An exposed phenylalanine lies at the center of the site that this nanobody addresses on the single-strand DNA-binding protein of Pseudobutyrivibrio. Every structure and binding effect described here is predicted by computation, and none is measured.

Target sequence: MLNEFRFLGRLAGDPVIAEKYTRFPLAVKQDKRGDVEVETDFFNMTCFGNTKKVVDEYLSEGKGKLVLVSGGVRNNTYEKDGEKKYEISFIVDRIDFCEKA

Starting nanobody: QVQLVESGGGLVQAGGSLRLSCAASGFTFTILEATWYRQAPGKEREWVAAIEFYGGETHYADSVKGRFTISRDNAKNTVYLQMNSLKPEDTAVYYCNVRILDEGFDFEQYWGQGTQVTVSA

In silico complex, binder last:
Amino acid sequence: MLNEFRFLGRLAGDPVIAEKYTRFPLAVKQDKRGDVEVETDFFNMTCFGNTKKVVDEYLSEGKGKLVLVSGGVRNNTYEKDGEKKYEISFIVDRIDFCEKA
Amino acid sequence: QVQLVESGGGLVQAGGSLRLSCAASGFTFTILEATWYRQAPGKEREWVAAIEFYGGETHYADSVKGRFTISRDNAKNTVYLQMNSLKPEDTAVYYCNVRILDEGFDFEQYWGQGTQVTVSA
């Protein structure tokens, strides 16, 4: 079954590096609509394995850098303080750097 | 707990200037974006200016372009709105909105209480 996302955006902060995963916030600007001059959506990107290694090595201080990120979307249901919590996870399969260092 | 403290409002004559501040404090968090809104009596709240904390890009409503300047001080978690060439139609309560990423990787929004700006003819 097809399950894909593709975002062009800037890192809204430096990645948080854990042992088995790396996460970073991505800022994605939306087209102007109605009265809104600028609208930005923020998404948490999660990286494992090879994509984690790329992020850890090349984006550890990557705040503000422009990237093209693609991957798959997953549901993540967990419990916190006895309540069910629902989270959408963006799992990164590929990162393309859009600006030279 | 995140707190926003707005200041710098007041009464000013047309053609004058004011500088608004919005200082954010609380638990550990990263500010992503800050936005100034304003609301005049009997009118809907309108968007005024925005700034990105990660890239420094600024955006302005047409009604304030060239007169207002938004800026930030990342070390102090503070956003400023320099308002020059003030007009009576700029009279409103000005609200600061900040979007943050908390240490649990959750995106949150917070509003200030508002500060009154009054521009006399």

Numbering is sequential along each chain and follows no antibody scheme. That phenylalanine, target Phe42, sits on a strand and is surrounded by binder Leu32 (CDR1), Tyr54 (CDR2), Arg99 and Phe107 (both CDR3). CDR3 also covers target Pro25, while binder Glu52 and Glu57 in CDR2 pair with target Lys29. This design is the first running best.

Round 1 assesses E52D; the binder is predicted to underperform the running best by a wide margin. Glu52 forms a salt bridge with target Lys29, whereas the variant cannot be placed reliably on the target. The shorter aspartate may hold its charge where it is poorly compensated.

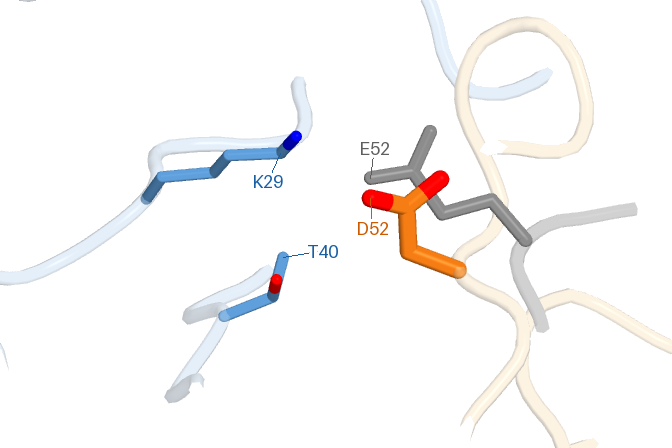
E52D is overlaid on the earlier design's pose, with the old side chain gray, the new one orange, and target Lys29 and Thr40 blue. Here and below, any dashes link polar atoms that lie close in one sampled model; the text counts only contacts that most of the models share.

In round 2, R99D greatly hinders predicted binding. Arg99 hydrogen-bonds to the backbone of target Thr40 and lies against Phe42. Aspartate has neither its reach nor its hydrogen-bond donors, which may explain why no dependable complex emerges.

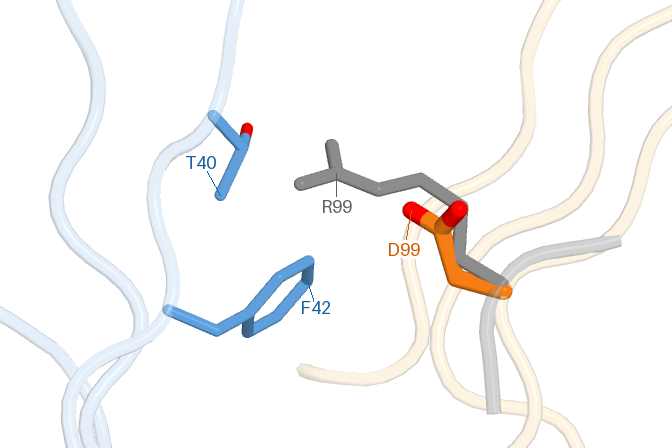
R99D is overlaid on the earlier design's pose beside target Thr40 and Phe42.

The complex bearing L32P, in round 3, is likely much looser than with the running best. Leu32 rests against target Ala12 and Phe42, and the variant's placement is uncertain. Proline probably gives up that hydrophobic contact and may also distort CDR1.

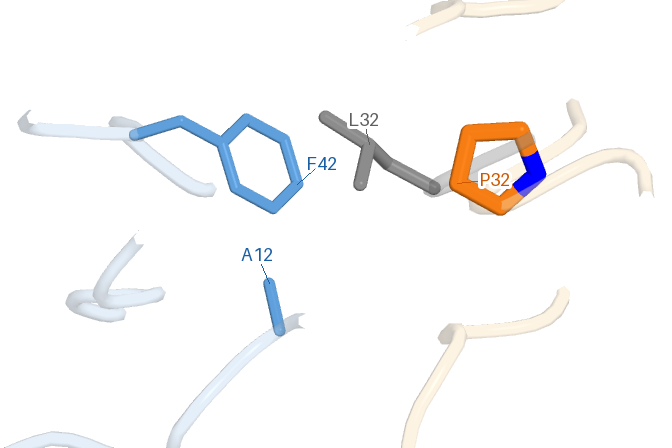
L32P is overlaid on the earlier design's pose beside target Ala12 and Phe42.

In round 4, R99V probably impairs binding. The variant again lacks a well-defined position. Valine avoids aspartate's negative charge but cannot replace the side-chain hydrogen bond to target Thr40, so both results suggest that arginine's length and polar tip matter.

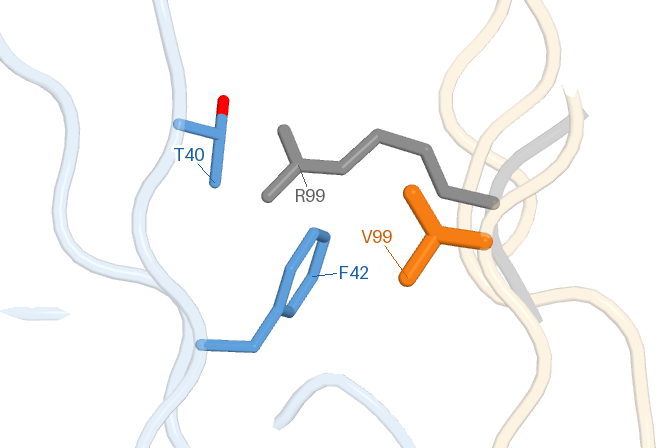
R99V is shown with target Thr40 and Phe42.

The L32M variant of round 5 shows much poorer predicted binding. Although methionine is hydrophobic, no convincing binding geometry is found. Together with the proline result, this suggests that the surface at target Ala12 and Phe42 suits leucine's branched shape.

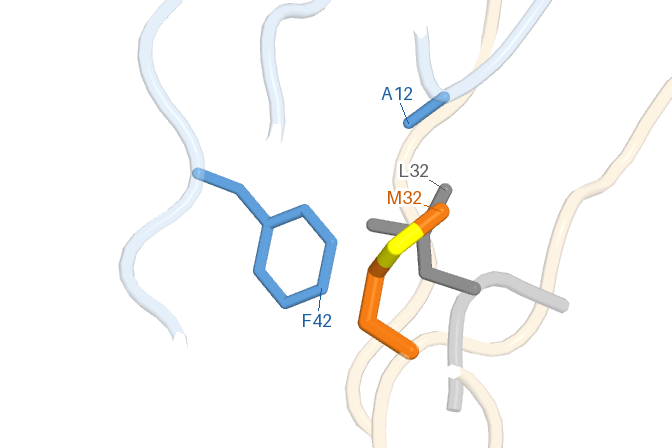
L32M is shown with target Ala12 and Phe42.

In round 6, G55A is expected to raise affinity for the target. Gly55 in CDR2 has no persistent target contact, and alanine only grazes target Arg10. So small a contact hardly explains the gain; the methyl group may instead steady the loop beside binder Tyr54. The replacement is carried forward.

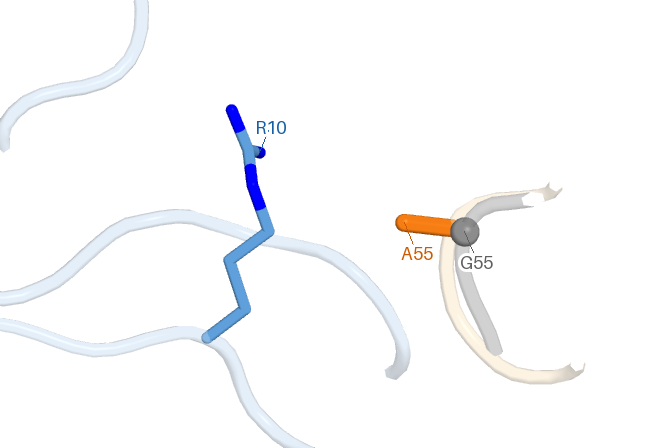
G55A is shown with target Arg10.

Round 7 assesses E52L; the binder is predicted to outperform the running best. The salt bridge to target Lys29 gives way to a nonpolar contact with target Val38. That bridge thus appears dispensable, and aspartate's penalty more plausibly reflects a misplaced charge in a spot that accepts a hydrophobic group. Leu52 joins Ala55 in the running best.

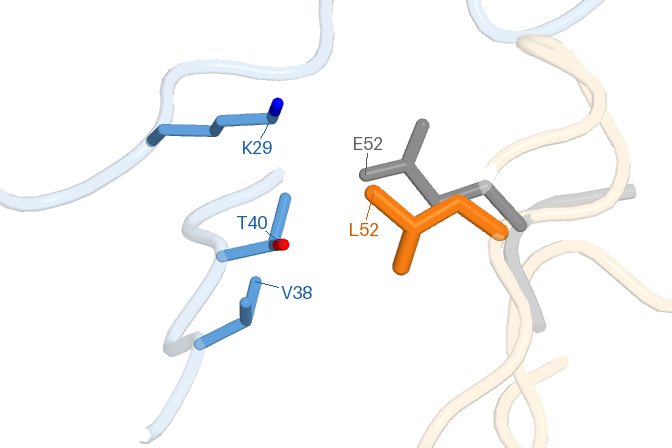
E52L is shown with target Lys29, Val38 and Thr40.

In round 8, Y54Q+E57L severely hinders modelled binding. Tyr54 spans target Arg10, Ala12, Ala27, Phe42 and Lys63, and Glu57 supplies the remaining salt bridge to target Lys29. With both ring and charge removed, the binder has no reliable placement, and the loss cannot be assigned to either replacement alone.

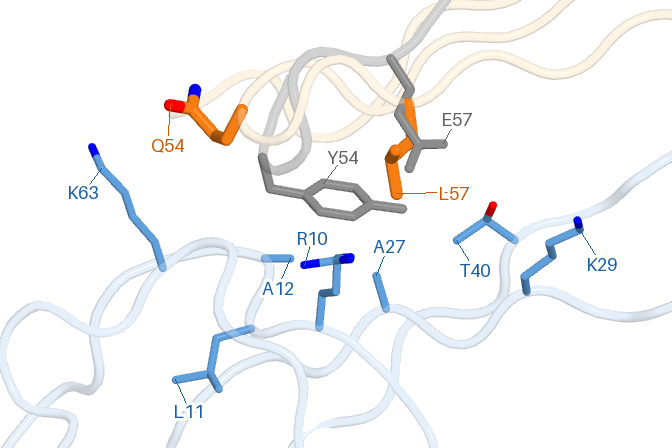
Y54Q+E57L is shown with target residues including Arg10, Ala12, Ala27, Lys29 and Lys63.

The complex bearing A34M, in round 9, is likely no different in strength from the running best. Neither side chain at this CDR1 position keeps contact with the target. Neighboring binder Glu33 comes to lie against target Phe42 without evident benefit, and Ala34 stays.

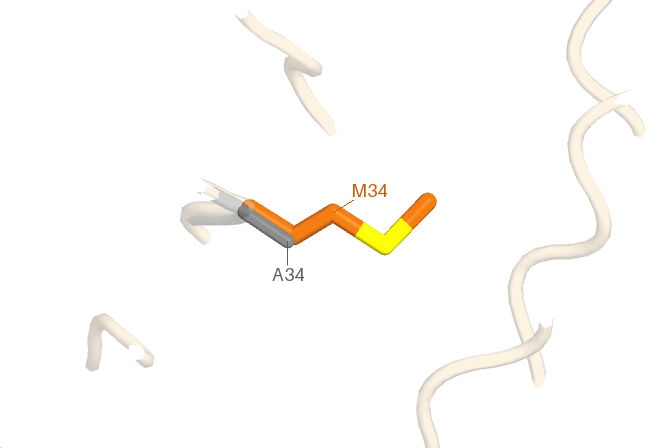
A34M is shown with no target residue near enough to draw.

In round 10, L32F+F107Y probably impairs binding severely. Both original residues touch target Phe42, and Phe107 also meets target Pro25, Phe43 and Asn44. The variant's position is unresolved. A bulkier residue at 32 or an added hydroxyl at 107 could crowd this patch, but their effects are not separated.

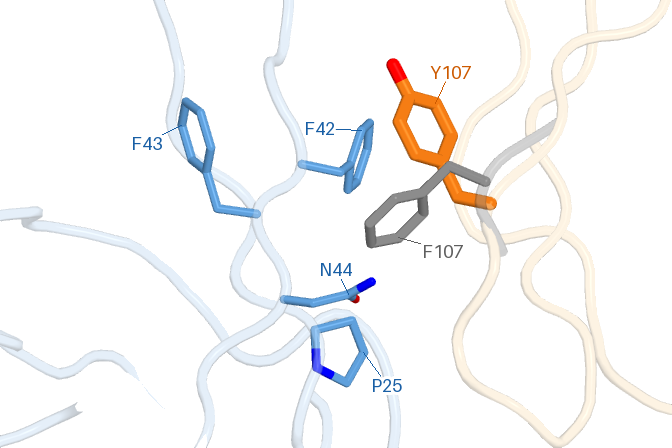
The F107Y replacement is shown with target Pro25, Phe42, Phe43 and Asn44.

The F105Y variant of round 11 shows essentially unchanged predicted binding. This CDR3 residue keeps its contacts with target Val16, Arg23, Phe24, Pro25 and Asn44, including its backbone hydrogen bond to Asn44. The hydroxyl adds hydrogen bonds to the backbone of target Arg23 and Phe24, and binder Glu33 again meets target Phe42. The new bonds may only repay the cost of removing water from the hydroxyl. Phe105 stays.

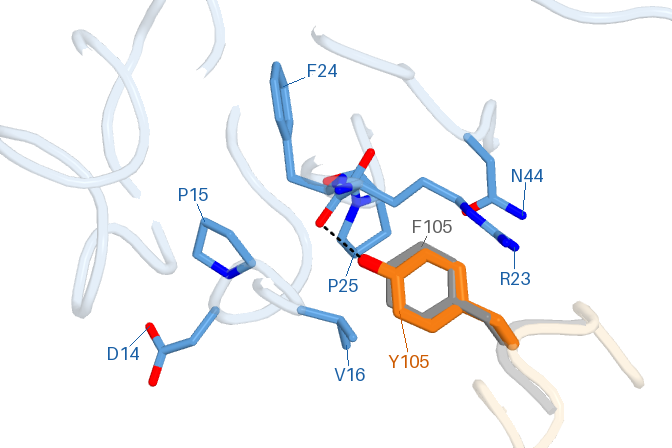
F105Y is shown with target residues including Val16, Arg23, Phe24, Pro25 and Asn44.

In round 12, L101I is expected to leave affinity intact. Both isomers rest on target Pro25, suggesting that branching matters little at this CDR3 position. The running best keeps leucine.

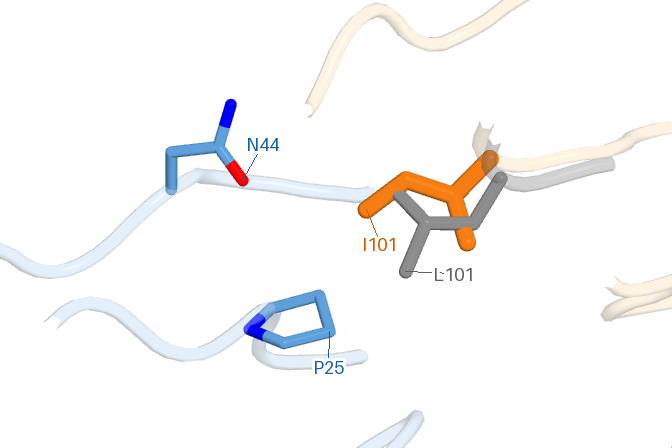
L101I is shown with target Pro25 and Asn44.

Round 13 assesses Y54D; the binder is predicted to fall far short of the running best. The ring's broad contact with target Ala12, Ala27 and Phe42 is given up, and no trustworthy arrangement replaces it. Despite nearby target Arg10 and Lys63, a small acid apparently cannot substitute for aromatic surface.

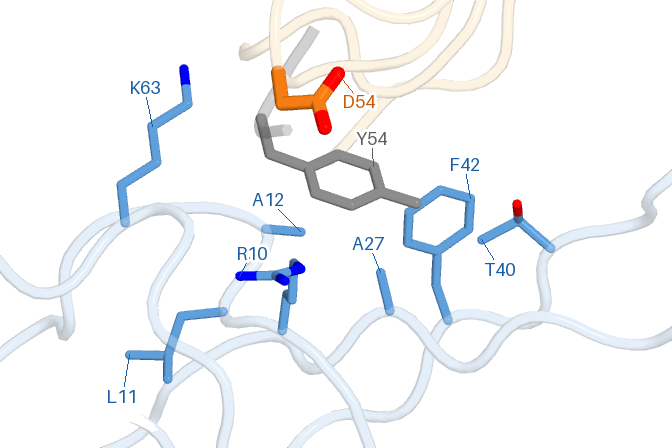
Y54D is shown with target residues including Arg10, Ala12, Ala27, Phe42 and Lys63.

In round 14, A55Y hinders predicted binding. Tyrosine lies against target Arg10 and hydrogen-bonds to it, where alanine only brushes it, so the contacts do not explain the loss. The position may favor a residue stiffer than glycine yet still small, and Ala55 stays.

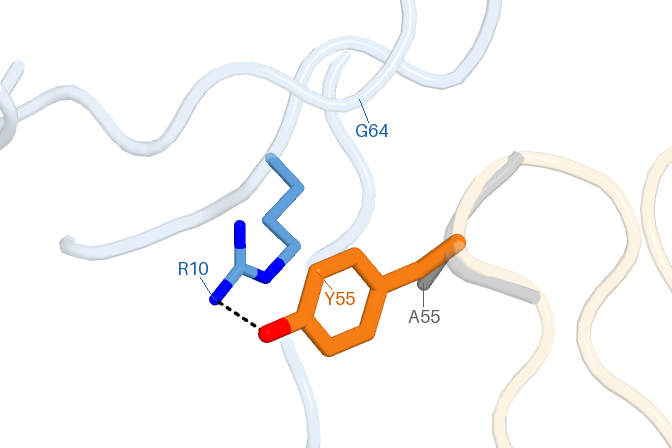
A55Y is shown with target Arg10 and Gly64.

The complex bearing D102T+F105W, in round 15, is likely tighter than with the running best. Position 102 in CDR3 has no lasting target contact before or after. Trp105 keeps phenylalanine's partners and the backbone hydrogen bond to target Asn44. Binder Glu33 meets target Phe42, though it also does so in rounds without a gain. The larger ring may cover the patch more fully, or threonine may favor the loop's bound shape; neither replacement is isolated. Both are carried forward.

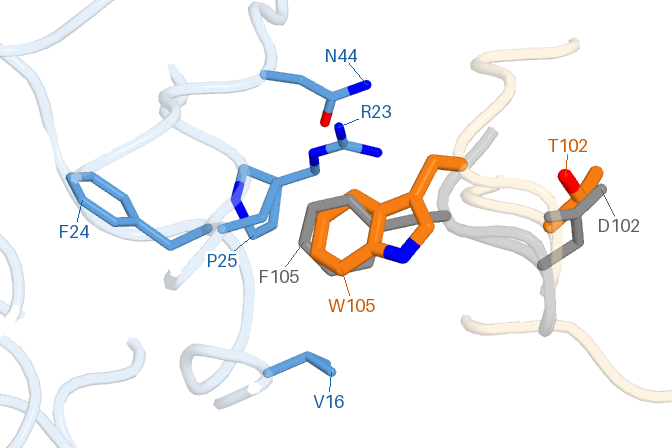
D102T+F105W is shown with target Val16, Arg23, Phe24, Pro25 and Asn44.

In round 16, F107G probably impairs binding greatly. Glycine removes the ring that bridges target Pro25 and the strand from Phe42 to Asn44, and the binder has no settled position. A cavity and a more flexible CDR3 are plausible causes.

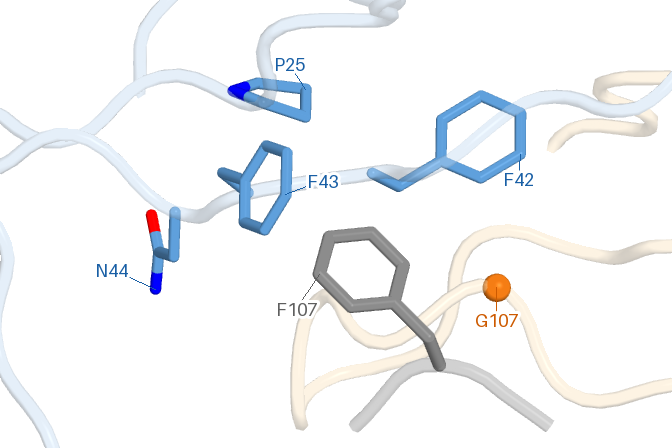
F107G is shown with target Pro25, Phe42, Phe43 and Asn44.

The L101F variant of round 17 shows about the same predicted binding as the running best. Phenylalanine rests on target Pro25 as leucine does, and binder Leu52 regains a contact with target Val38 that the running best lacks. As with isoleucine, hydrophobic character seems to suffice, and Leu101 stays.

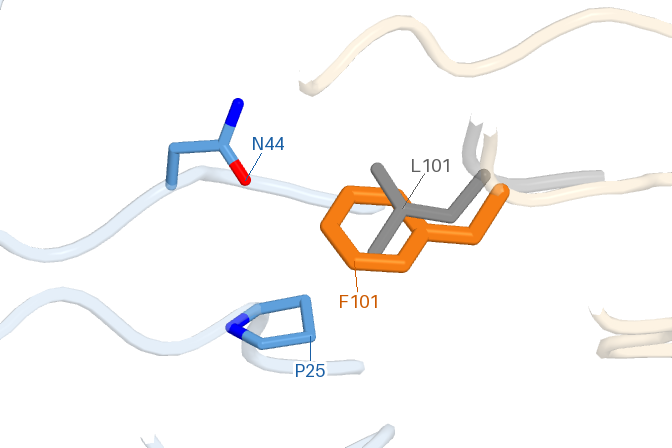
L101F is shown with target Pro25 and Asn44.

The best design overall carries E52L+G55A+D102T+F105W. It is predicted to bind far better than the starting nanobody, with a confidently modelled interface.

Final nanobody: QVQLVESGGGLVQAGGSLRLSCAASGFTFTILEATWYRQAPGKEREWVAAILFYAGETHYADSVKGRFTISRDNAKNTVYLQMNSLKPEDTAVYYCNVRILTEGWDFEQYWGQGTQVTVSA

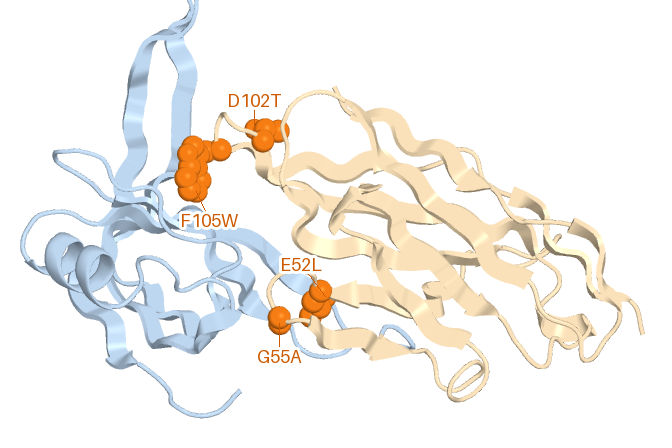
The whole final complex is shown with the target pale blue, the binder pale orange, and side chains that differ from the start as orange spheres.

The predictions favor a binder that encloses target Phe42 with leucine at 32, tyrosine at 54, arginine at 99 and phenylalanine at 107, the arginine also hydrogen-bonding to the backbone of target Thr40. Around target Pro25 there is more latitude: binder position 101 accepts several hydrophobic side chains, and 105 accepts different aromatic rings, with tryptophan favored in combination with Thr102. In CDR2, the predictions prefer leucine to an acid at 52 and alanine to glycine or tyrosine at 55, while Glu57 pairs with target Arg10 and Lys29 in the final model. They disfavor aspartate at 52, 54 or 99, shortening the side chains around target Phe42, and reshaping binder Leu32, and they do not reward added hydrogen bonds for their own sake.